An aspartate in a target loop stands out at this site, held in the starting model by both a salt bridge and a backbone hydrogen bond from the binder. The target is the UPF0102 protein G01um10142_290 from the Parcubacteria group, possibly a single domain of it, and the binder is an antibody Fv. Every structure, and every gain, loss or neutral effect, is computed rather than measured.

Target sequence: MNTKELGFLAEGIARHYLIKKGYKILAANYKMSFGEVDIVAQKDDVVIFAEVKANNKLYEGLEPEMRVDYKKKNKLIGLATAYMLNKKLSDFPWQIDIISVIFDSENKKANIKHFKNAVNNY

Starting design: VH: EVQLVESGGDLVKPGGSLKLSCAASGFTVEEAALSWVRQTPDKRLEWVATIYGVLGLIYYPDTVKGRFTISRDNAKNTLYLQMSSLKSEDTAMYYCTRIVVLNQGRVRVMLYWGQGTSVTVSS VL: NIMMTQSPSSLAVSAGEKVTMNCKSSQSVFDENKGKNYLAWYQQKPGQSPKLLIYWASNRASGVPDRFTGSGSGTDFTLTISSVQTEDLAVYYCHQNLRASGQTFGGGTKLEIK

The predicted pose of the binder on its target:
């Protein structure tokens, strides 16, 4: 399975994980002129922007959430802000989460790590 | 300028019903997060209901759930609180408040308050 | 639900004095993911509606004088007025809103000026 196929599968797994945890999916693969948000979800009054990372268990060491660099963080914040404005959600709190999907080919399974509010602008 | 003006408070008997209004100006009720908060005679504050406009979320504490209904009329830019099965414990000054989010989407606060309307539930 | 207890229920001081009032919650109001305490302080002067003073335990709202200081974490919180002014005559309420579905106020602390 190539990198594109792993990414596509991981987004589906992350979406189902969020639904099972009681999140309402508002959008998936939401495209704007300057980027794309993988998943937009809601739990209670909070709007969640989820960035999905796909990794193979064979490449242990650095946690996937630790690889969101400064430029990507600023882009995600910009996308979240634009979404909230465009959807007239300015009176609602929001956060950016990272969902790491770690594929274990030896056991034919995927493990999920959910890092809540992992991206912020301070 | 944001303003909130409550009306409709009255003297009612236990078991009765009453509808409070909150006329809003300076913002659109349809897009806003709005709450009712009451102040009992002993000066305690109690959150009563919240409506989150665009997402269609409504919350009540257990003390009023099933008896009170928060609603709005977007054409009149007005928030309502329909109260039924009123009890003496519902005697209070009822405030309308607008919830805003500070620190770029991080923290909700009750920033704007009306002057209140008085409800008395008594035999 | 999270109960909020304030102490003292009232106090009286002379202008220029320092006052401290306390707020205790039955459960933590700290959000581990945000790293913030969802605790606010409101001021209600006689004949007026409540006005926001402090949010996130220690952040002053716009236009609030720097003599008002909020502190604390978890379940124990303090509002301090470093040099009380006559216009500070009010009841002070703490408020938690960790979840939108379950908000609660403390019983208030009445500040009087001798």
């Amino acid at each position: 399975m190539n990198t594109k196929e792993l990414g596509f599968l991981a987004e589906g797994i992350a979406r189902h994980y969020l639904i099972k945890k009681g999140y309402k999916i508002l959008a998936a693969n939401y495209k704007m002129s300057f980027g794309e948000v993988d998943i937009v979800a809601q739990k209670d009054d909070v709007v969640i922007f989820a960035e999905v990372k796909a990794n193979n268990k064979l490449y242990e060491g650095l946690e996937p959430e630790m690889r969101v660099d400064y430029k990507k963080k600023n882009k995600l914040i910009g996308l979240a802000t634009a979404y909230m404005l465009n959807k007239k959600l300015s009176d609602f709190p929001w956060q950016i989460d990272i969902i790491s999907v770690i594929f274990d080919s030896e056991n034919k399974k995927a493990n999920i790590k959910h890092f809540k509010n992992a991206v912020n602008n301070y | 300028e944001v303003q909130l003006v409550e009306s409709g408070g009255d003297l009612v008997k236990p078991g009765g019903s009453l509808k409070l209004s909150c006329a809003a100006s300076g913002f659109t009720v349809e897009e806003a997060a709005l709450s009712w908060v009451r102040q009992t005679p002993d000066k305690r504050l109690e959150w009563v209901a919240t409506i989150y406009g665009v997402l269609g979320l409504i919350y009540y504490p257990d003390t009023v759930k099933g008896r009170f209904t928060i609603s709005r009329d977007n054409a009149k830019n007005t928030l309502y609180l329909q109260m039924s099965s009123l009890k003496s414990e519902d005697t209070a000054m009822y405030y309308c408040t607008r919830i805003v989010v500070l620190n770029q989407g991080r923290v909700r606060v009750m920033l704007y308050w009306g002057q209140g309307t008085s409800v008395t539930v008594s035999s | 639900n999270i109960m909020m207890t304030q102490s003292p229920s009232s106090l009286a001081v002379s202008a220029g004095e320092k006052v401290t009032m306390n707020c205790k919650s039955s459960q933590s109001v700290f959000d581990e993911n945000k790293g913030k305490n969802y605790l606010a302080w409101y001021q209600q002067k006689p004949g007026q509606s409540p006005k926001l003073l402090i949010y996130w335990a220690s952040n002053r709202a716009s236009g609030v004088p720097d003599r008002f200081t909020g502190s604390g974490s978890g379940t124990d919180f303090t509002l301090t007025i470093s040099s009380v002014q006559t216009e500070d005559l009010a009841v002070y309420y703490c408020h938690q809103n960790l979840r939108a579905s379950g908000q609660t106020f403390g019983g208030g602390t009445k500040l009087e000026i001798k």

The aspartate is D91. Binder residues are marked HC (heavy chain) or LC (light chain), and unmarked residues belong to the target. Numbering is sequential along each chain. Each trial modifies the working design, the best so far, and is compared with it.

## Trial 1

HC L55→A + HC R108→S shortens a CDR-H2 leucine that rests against Q42, L89 and F92, and a CDR-H3 arginine that forms a salt bridge with D45. With these mutations, predicted binding weakens sharply, and no reliable complex emerges. Losing hydrophobic contact, the charge pair or both could account for this.

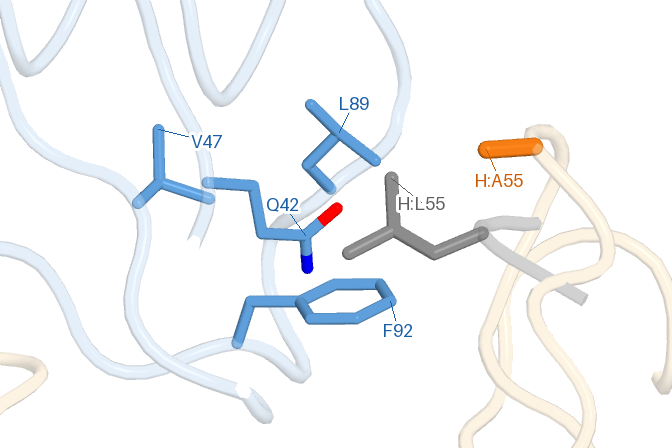
HC L55→A near Q42, V47, L89 and F92, with the old side chain gray, the new one orange and target residues blue. These views use one predicted model apiece and draw its polar contacts as dashes; the text goes by what most predictions agree on, which may be fewer bonds.

## Trial 2

HC Y52→E + HC L57→V alters CDR-H2, where the tyrosine hydrogen-bonds to D45 and lies against D45 and F92, and the leucine also contacts D45. The computed change in binding is a large decrease, with the binder's placement left uncertain. Glutamate may be repelled by D45, although the shorter valine could also contribute.

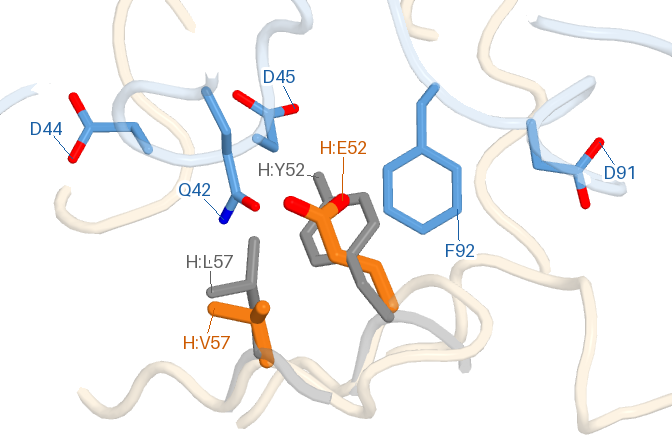
HC Y52→E + HC L57→V overlaid on the earlier pose, near D44, D45, D91 and F92.

## Trial 3

HC I99→H + HC V101→W changes CDR-H3. The isoleucine only grazes D91, while the valine sits against D91, F92 and P93. The pair appears to impair predicted binding severely and yields no dependable pose. Tryptophan may be too bulky for the valine's space, but its effect cannot be separated from the histidine's.

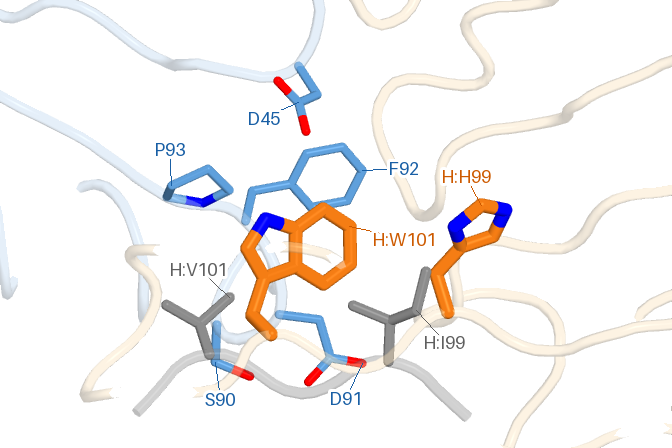
HC I99→H + HC V101→W near D91, F92 and P93.

## Trial 4

HC R98→K + HC V100→F replaces the CDR-H3 arginine paired with D91 and a valine at that aspartate's edge. Under these mutations, predicted affinity moves far downward, and the complex is poorly defined. Lysine keeps the charge but may lack the reach and hydrogen-bonding geometry of arginine. Alternatively, phenylalanine may crowd the loop.

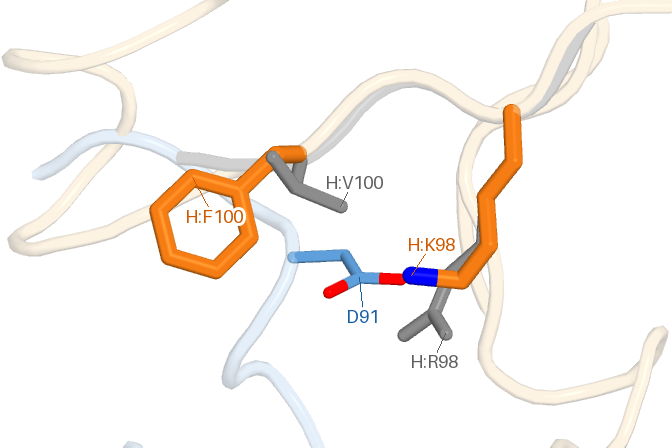
HC R98→K + HC V100→F overlaid on the earlier pose, beside D91.

## Trial 5

HC Y59→K + HC V101→K substitutes a CDR-H2 tyrosine that brushes D44 and D45, and the valine against D91, F92 and P93. With both lysines, modelled binding is much weaker, and no trustworthy pose results. Nearby aspartates do not make added positive charge sufficient. HC V101 may suit its partly nonpolar surroundings by being compact and uncharged, though either mutation could be responsible.

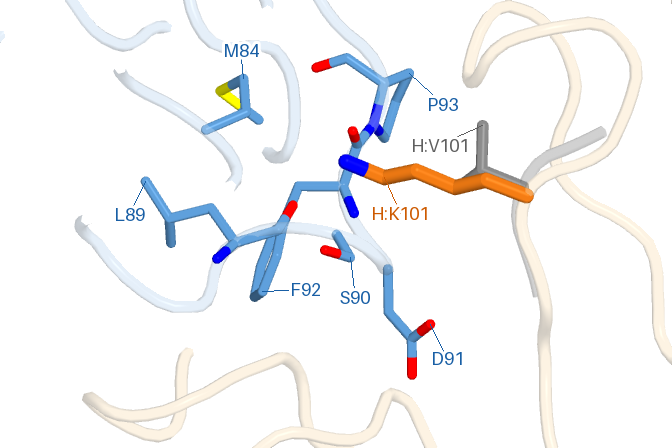
HC V101→K overlaid on the earlier pose, near L89, D91, F92 and P93.

## Trial 6

HC Y59→L changes only the tyrosine at the fringe of D44 and D45. The predicted effect on binding is a steep decrease, without a well-defined complex. Such light contact does not explain the loss. The aromatic ring may instead support the binder's own loops.

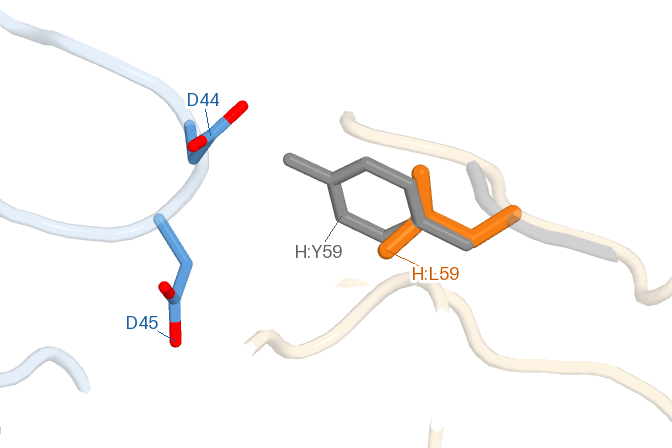
HC Y59→L overlaid on the earlier pose, beside D44 and D45.

## Trial 7

HC G105→A adds a methyl group to the CDR-H3 glycine whose backbone hydrogen-bonds to that of W94. The mutation appears to leave predicted binding about the same. Alanine makes no persistent target contact, suggesting that this hydrogen bond is dispensable at this stage. The starting sequence remains the working design.

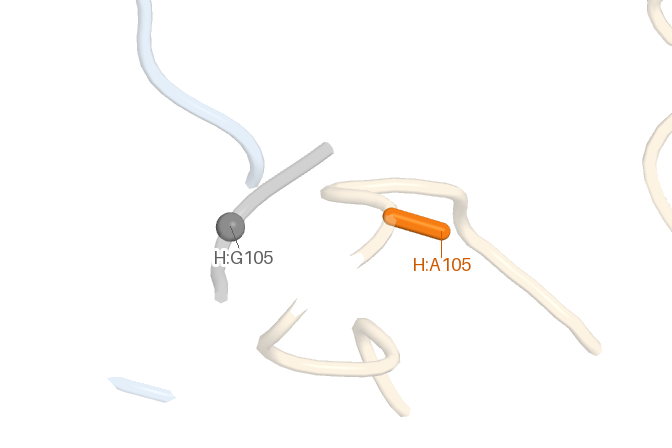
HC G105→A with the old binder overlaid on the new pose, and no target residue near enough to draw.

## Trial 8

HC L57→Q puts a polar amide in place of the CDR-H2 leucine lying against D45. Under this mutation, computed affinity falls a long way, and the binder has no reliable placement. Although glutamine could hydrogen-bond to an aspartate, leucine's shape and nonpolar bulk seem to matter more. That would also fit the loss in trial 2, which included valine here.

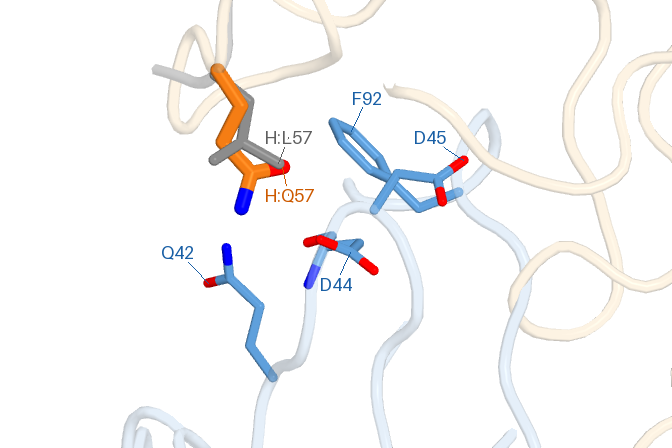
HC L57→Q overlaid on the earlier pose, near Q42, D44, D45 and F92.

## Trial 9

LC N33→D + LC K34→R alters CDR-L1. The asparagine contacts K116 and makes a backbone hydrogen bond to N117, while the lysine hydrogen-bonds to Q95 and rests against Q95 and N117. With this pair, predicted binding improves, and both mutations enter the working design.

LC D33 forms a salt bridge with K116 in place of the bond to N117. LC R34 keeps a hydrogen bond to Q95, reaches the W94 backbone and bonds to Y122 through its own backbone. Charge complementarity and arginine's extra hydrogen-bond donors are both plausible contributors.

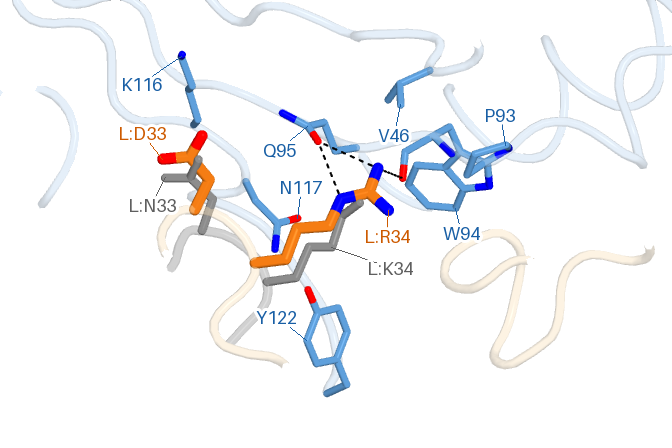
LC N33→D + LC K34→R near W94, Q95, K116, N117 and Y122.

## Trial 10

HC Y52→D + HC R106→D replaces the tyrosine against D45 and F92, and a CDR-H3 arginine that now lies along W94, N120 and Y122 and hydrogen-bonds to N121. The computed change in binding is a large decrease, with no credible pose. As in trial 2, an acid replaces a ring beside D45 and may be repelled, but shortening HC R106 and reversing its charge could also be costly.

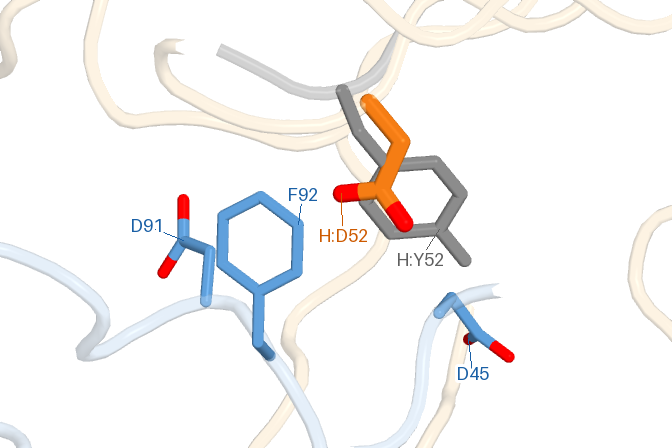
HC Y52→D overlaid on the earlier pose, near D45, D91 and F92.

## Trial 11

HC A33→G + HC R106→H changes the CDR-H1 alanine whose backbone bonds to D91, and the same arginine beside W94, N120, N121 and Y122. The combination appears to improve predicted binding and becomes the working design.

HC G33 preserves the bond to D91, which needs no side chain. HC H106 retains contact with W94 and Y122 and the bond to N121, and adds a hydrogen bond to the W94 backbone. That bond may explain the gain, though a contribution from glycine cannot be excluded.

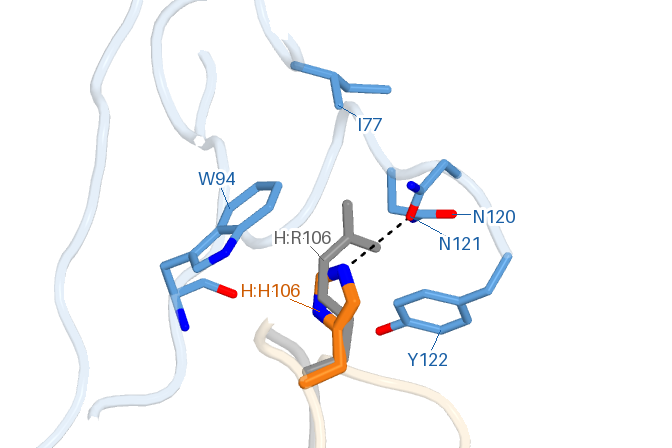
HC R106→H near W94, N120, N121 and Y122.

## Trial 12

HC H106→Q replaces the new histidine, which contacts W94 and Y122 and hydrogen-bonds to N121 and the W94 backbone. Under this mutation, predicted affinity moves upward, and glutamine is carried forward.

HC Q106 keeps the W94 backbone bond and the Y122 contact, and bonds to N117 instead of N121. Nearby, HC N103 settles against Y122, and HC Q104 gives up a backbone bond to W94 while gaining packing against W94 and Y122. The flexible amide probably lets CDR-H3 fit these aromatic residues more closely.

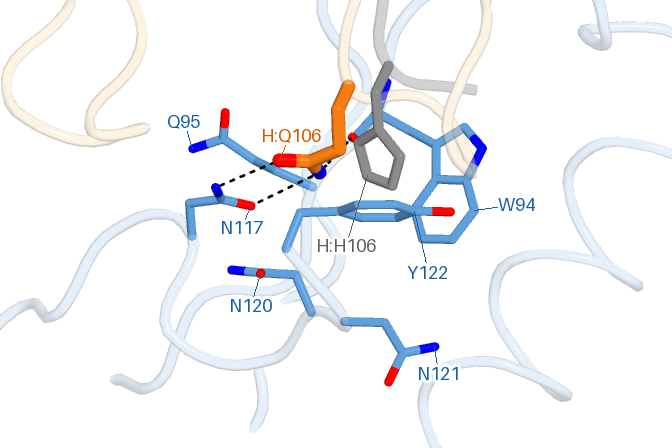
HC H106→Q near W94, Q95, N117, N121 and Y122.

## Trial 13

HC Y59→N places a small polar residue at the tyrosine bordering D44 and D45. With this mutation, predicted binding weakens greatly.

Asparagine has no lasting target contact. HC Q104 loses its packing against W94 and Y122, and LC R34 its packing against N117, while contacts appear between HC R108 and D45, LC D33 and N117, and LC A100 and D44. These scattered shifts, together with the losses for lysine and leucine here, suggest that tyrosine helps position the binding loops.

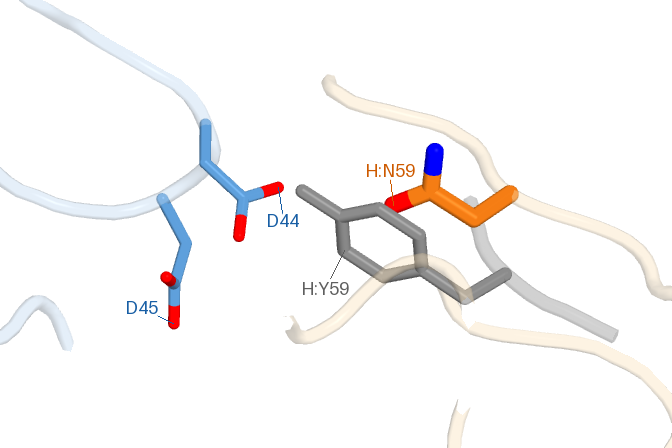
HC Y59→N beside D44 and D45.

## Trial 14

HC A32→P + HC L55→I changes a CDR-H1 alanine in marginal contact with D91, and the leucine against Q42, L89 and F92. The modelled change in binding is a large decrease.

Isoleucine keeps the leucine's partners, and proline presses against D91. However, HC G33 loses its bond to D91, and K88 loses both its salt bridge with HC E31 and its contact with HC V54. Proline may distort CDR-H1, although isoleucine's branching could also shift CDR-H2.

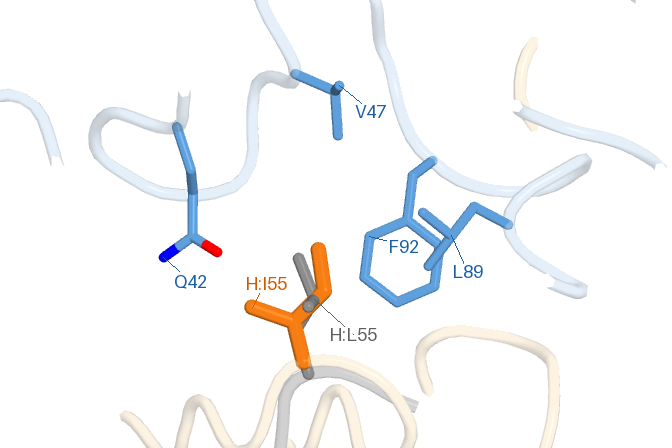
HC L55→I near Q42, V47, L89 and F92.

## Trial 15

HC G56→D + LC D33→N changes a CDR-H2 glycine with no regular target contact and reverts the aspartate, which now lies against K116 without a salt bridge. The pair appears to impair predicted binding severely, so the working design stands.

HC D56 also stays clear of the target, while LC N33 keeps the K116 contact and regains the backbone bond to N117. HC Q104 loses its contacts with W94, Y122 and N121. Glycine may be needed for the CDR-H2 turn, or the LC charge may matter, but the local contacts do not settle the cause.

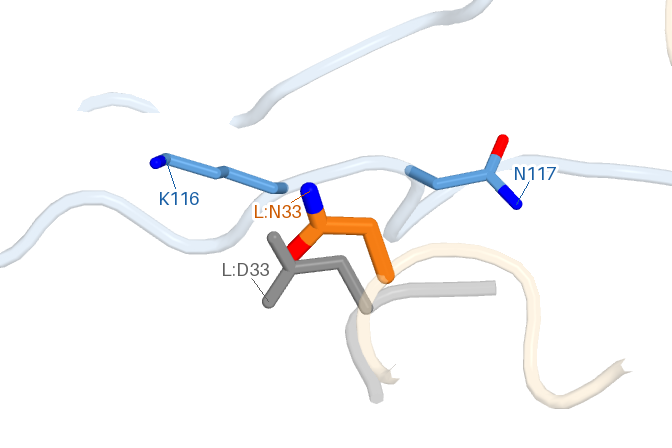
LC D33→N beside K116 and N117.

## What the predictions favor

The best design overall comes from trial 12 and carries HC A33→G + HC R106→Q + LC N33→D + LC K34→R. Its predicted binding is far better than that of the start, though confidence in the modelled interface is only moderate.

Final design: VH: EVQLVESGGDLVKPGGSLKLSCAASGFTVEEAGLSWVRQTPDKRLEWVATIYGVLGLIYYPDTVKGRFTISRDNAKNTLYLQMSSLKSEDTAMYYCTRIVVLNQGQVRVMLYWGQGTSVTVSS VL: NIMMTQSPSSLAVSAGEKVTMNCKSSQSVFDEDRGKNYLAWYQQKPGQSPKLLIYWASNRASGVPDRFTGSGSGTDFTLTISSVQTEDLAVYYCHQNLRASGQTFGGGTKLEIK

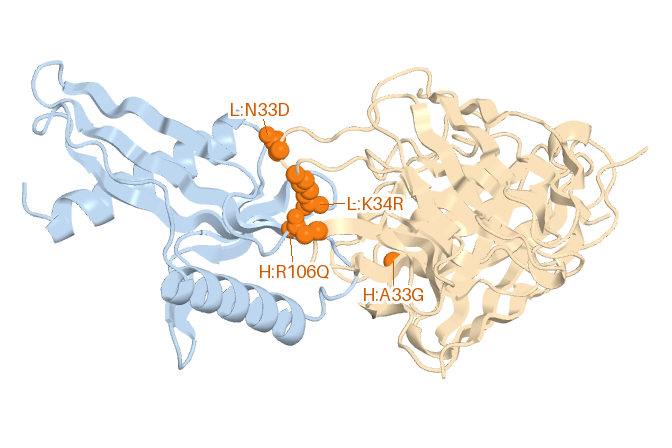
The final complex, with the target pale blue, the binder pale orange and side chains that differ from the start as orange spheres.

The predictions favor keeping the charge pairs of HC R98 with D91, HC R108 with D45 and HC E31 with K88, along with the backbone bond from HC G33 to D91. Around D45, L89, F92 and P93, they favor the aromatic HC Y52 and the aliphatic HC V54, HC L55, HC L57 and HC V101. Of these, only HC L57 is tested alone. The peripheral HC Y59 also appears worth keeping.

The predicted gains center on W94, Q95, K116, N117 and Y122. This surface favors a neutral, flexible hydrogen-bonding side chain at HC 106, and an acid at LC 33 together with arginine at LC 34.

The predictions argue against shortening or adding polarity to HC L57 and against removing the ring at HC 59. On the weaker evidence of paired mutations, they also discourage acids at HC 52, HC 56 or HC 106, bulky or charged residues at HC 101, and proline at HC 32.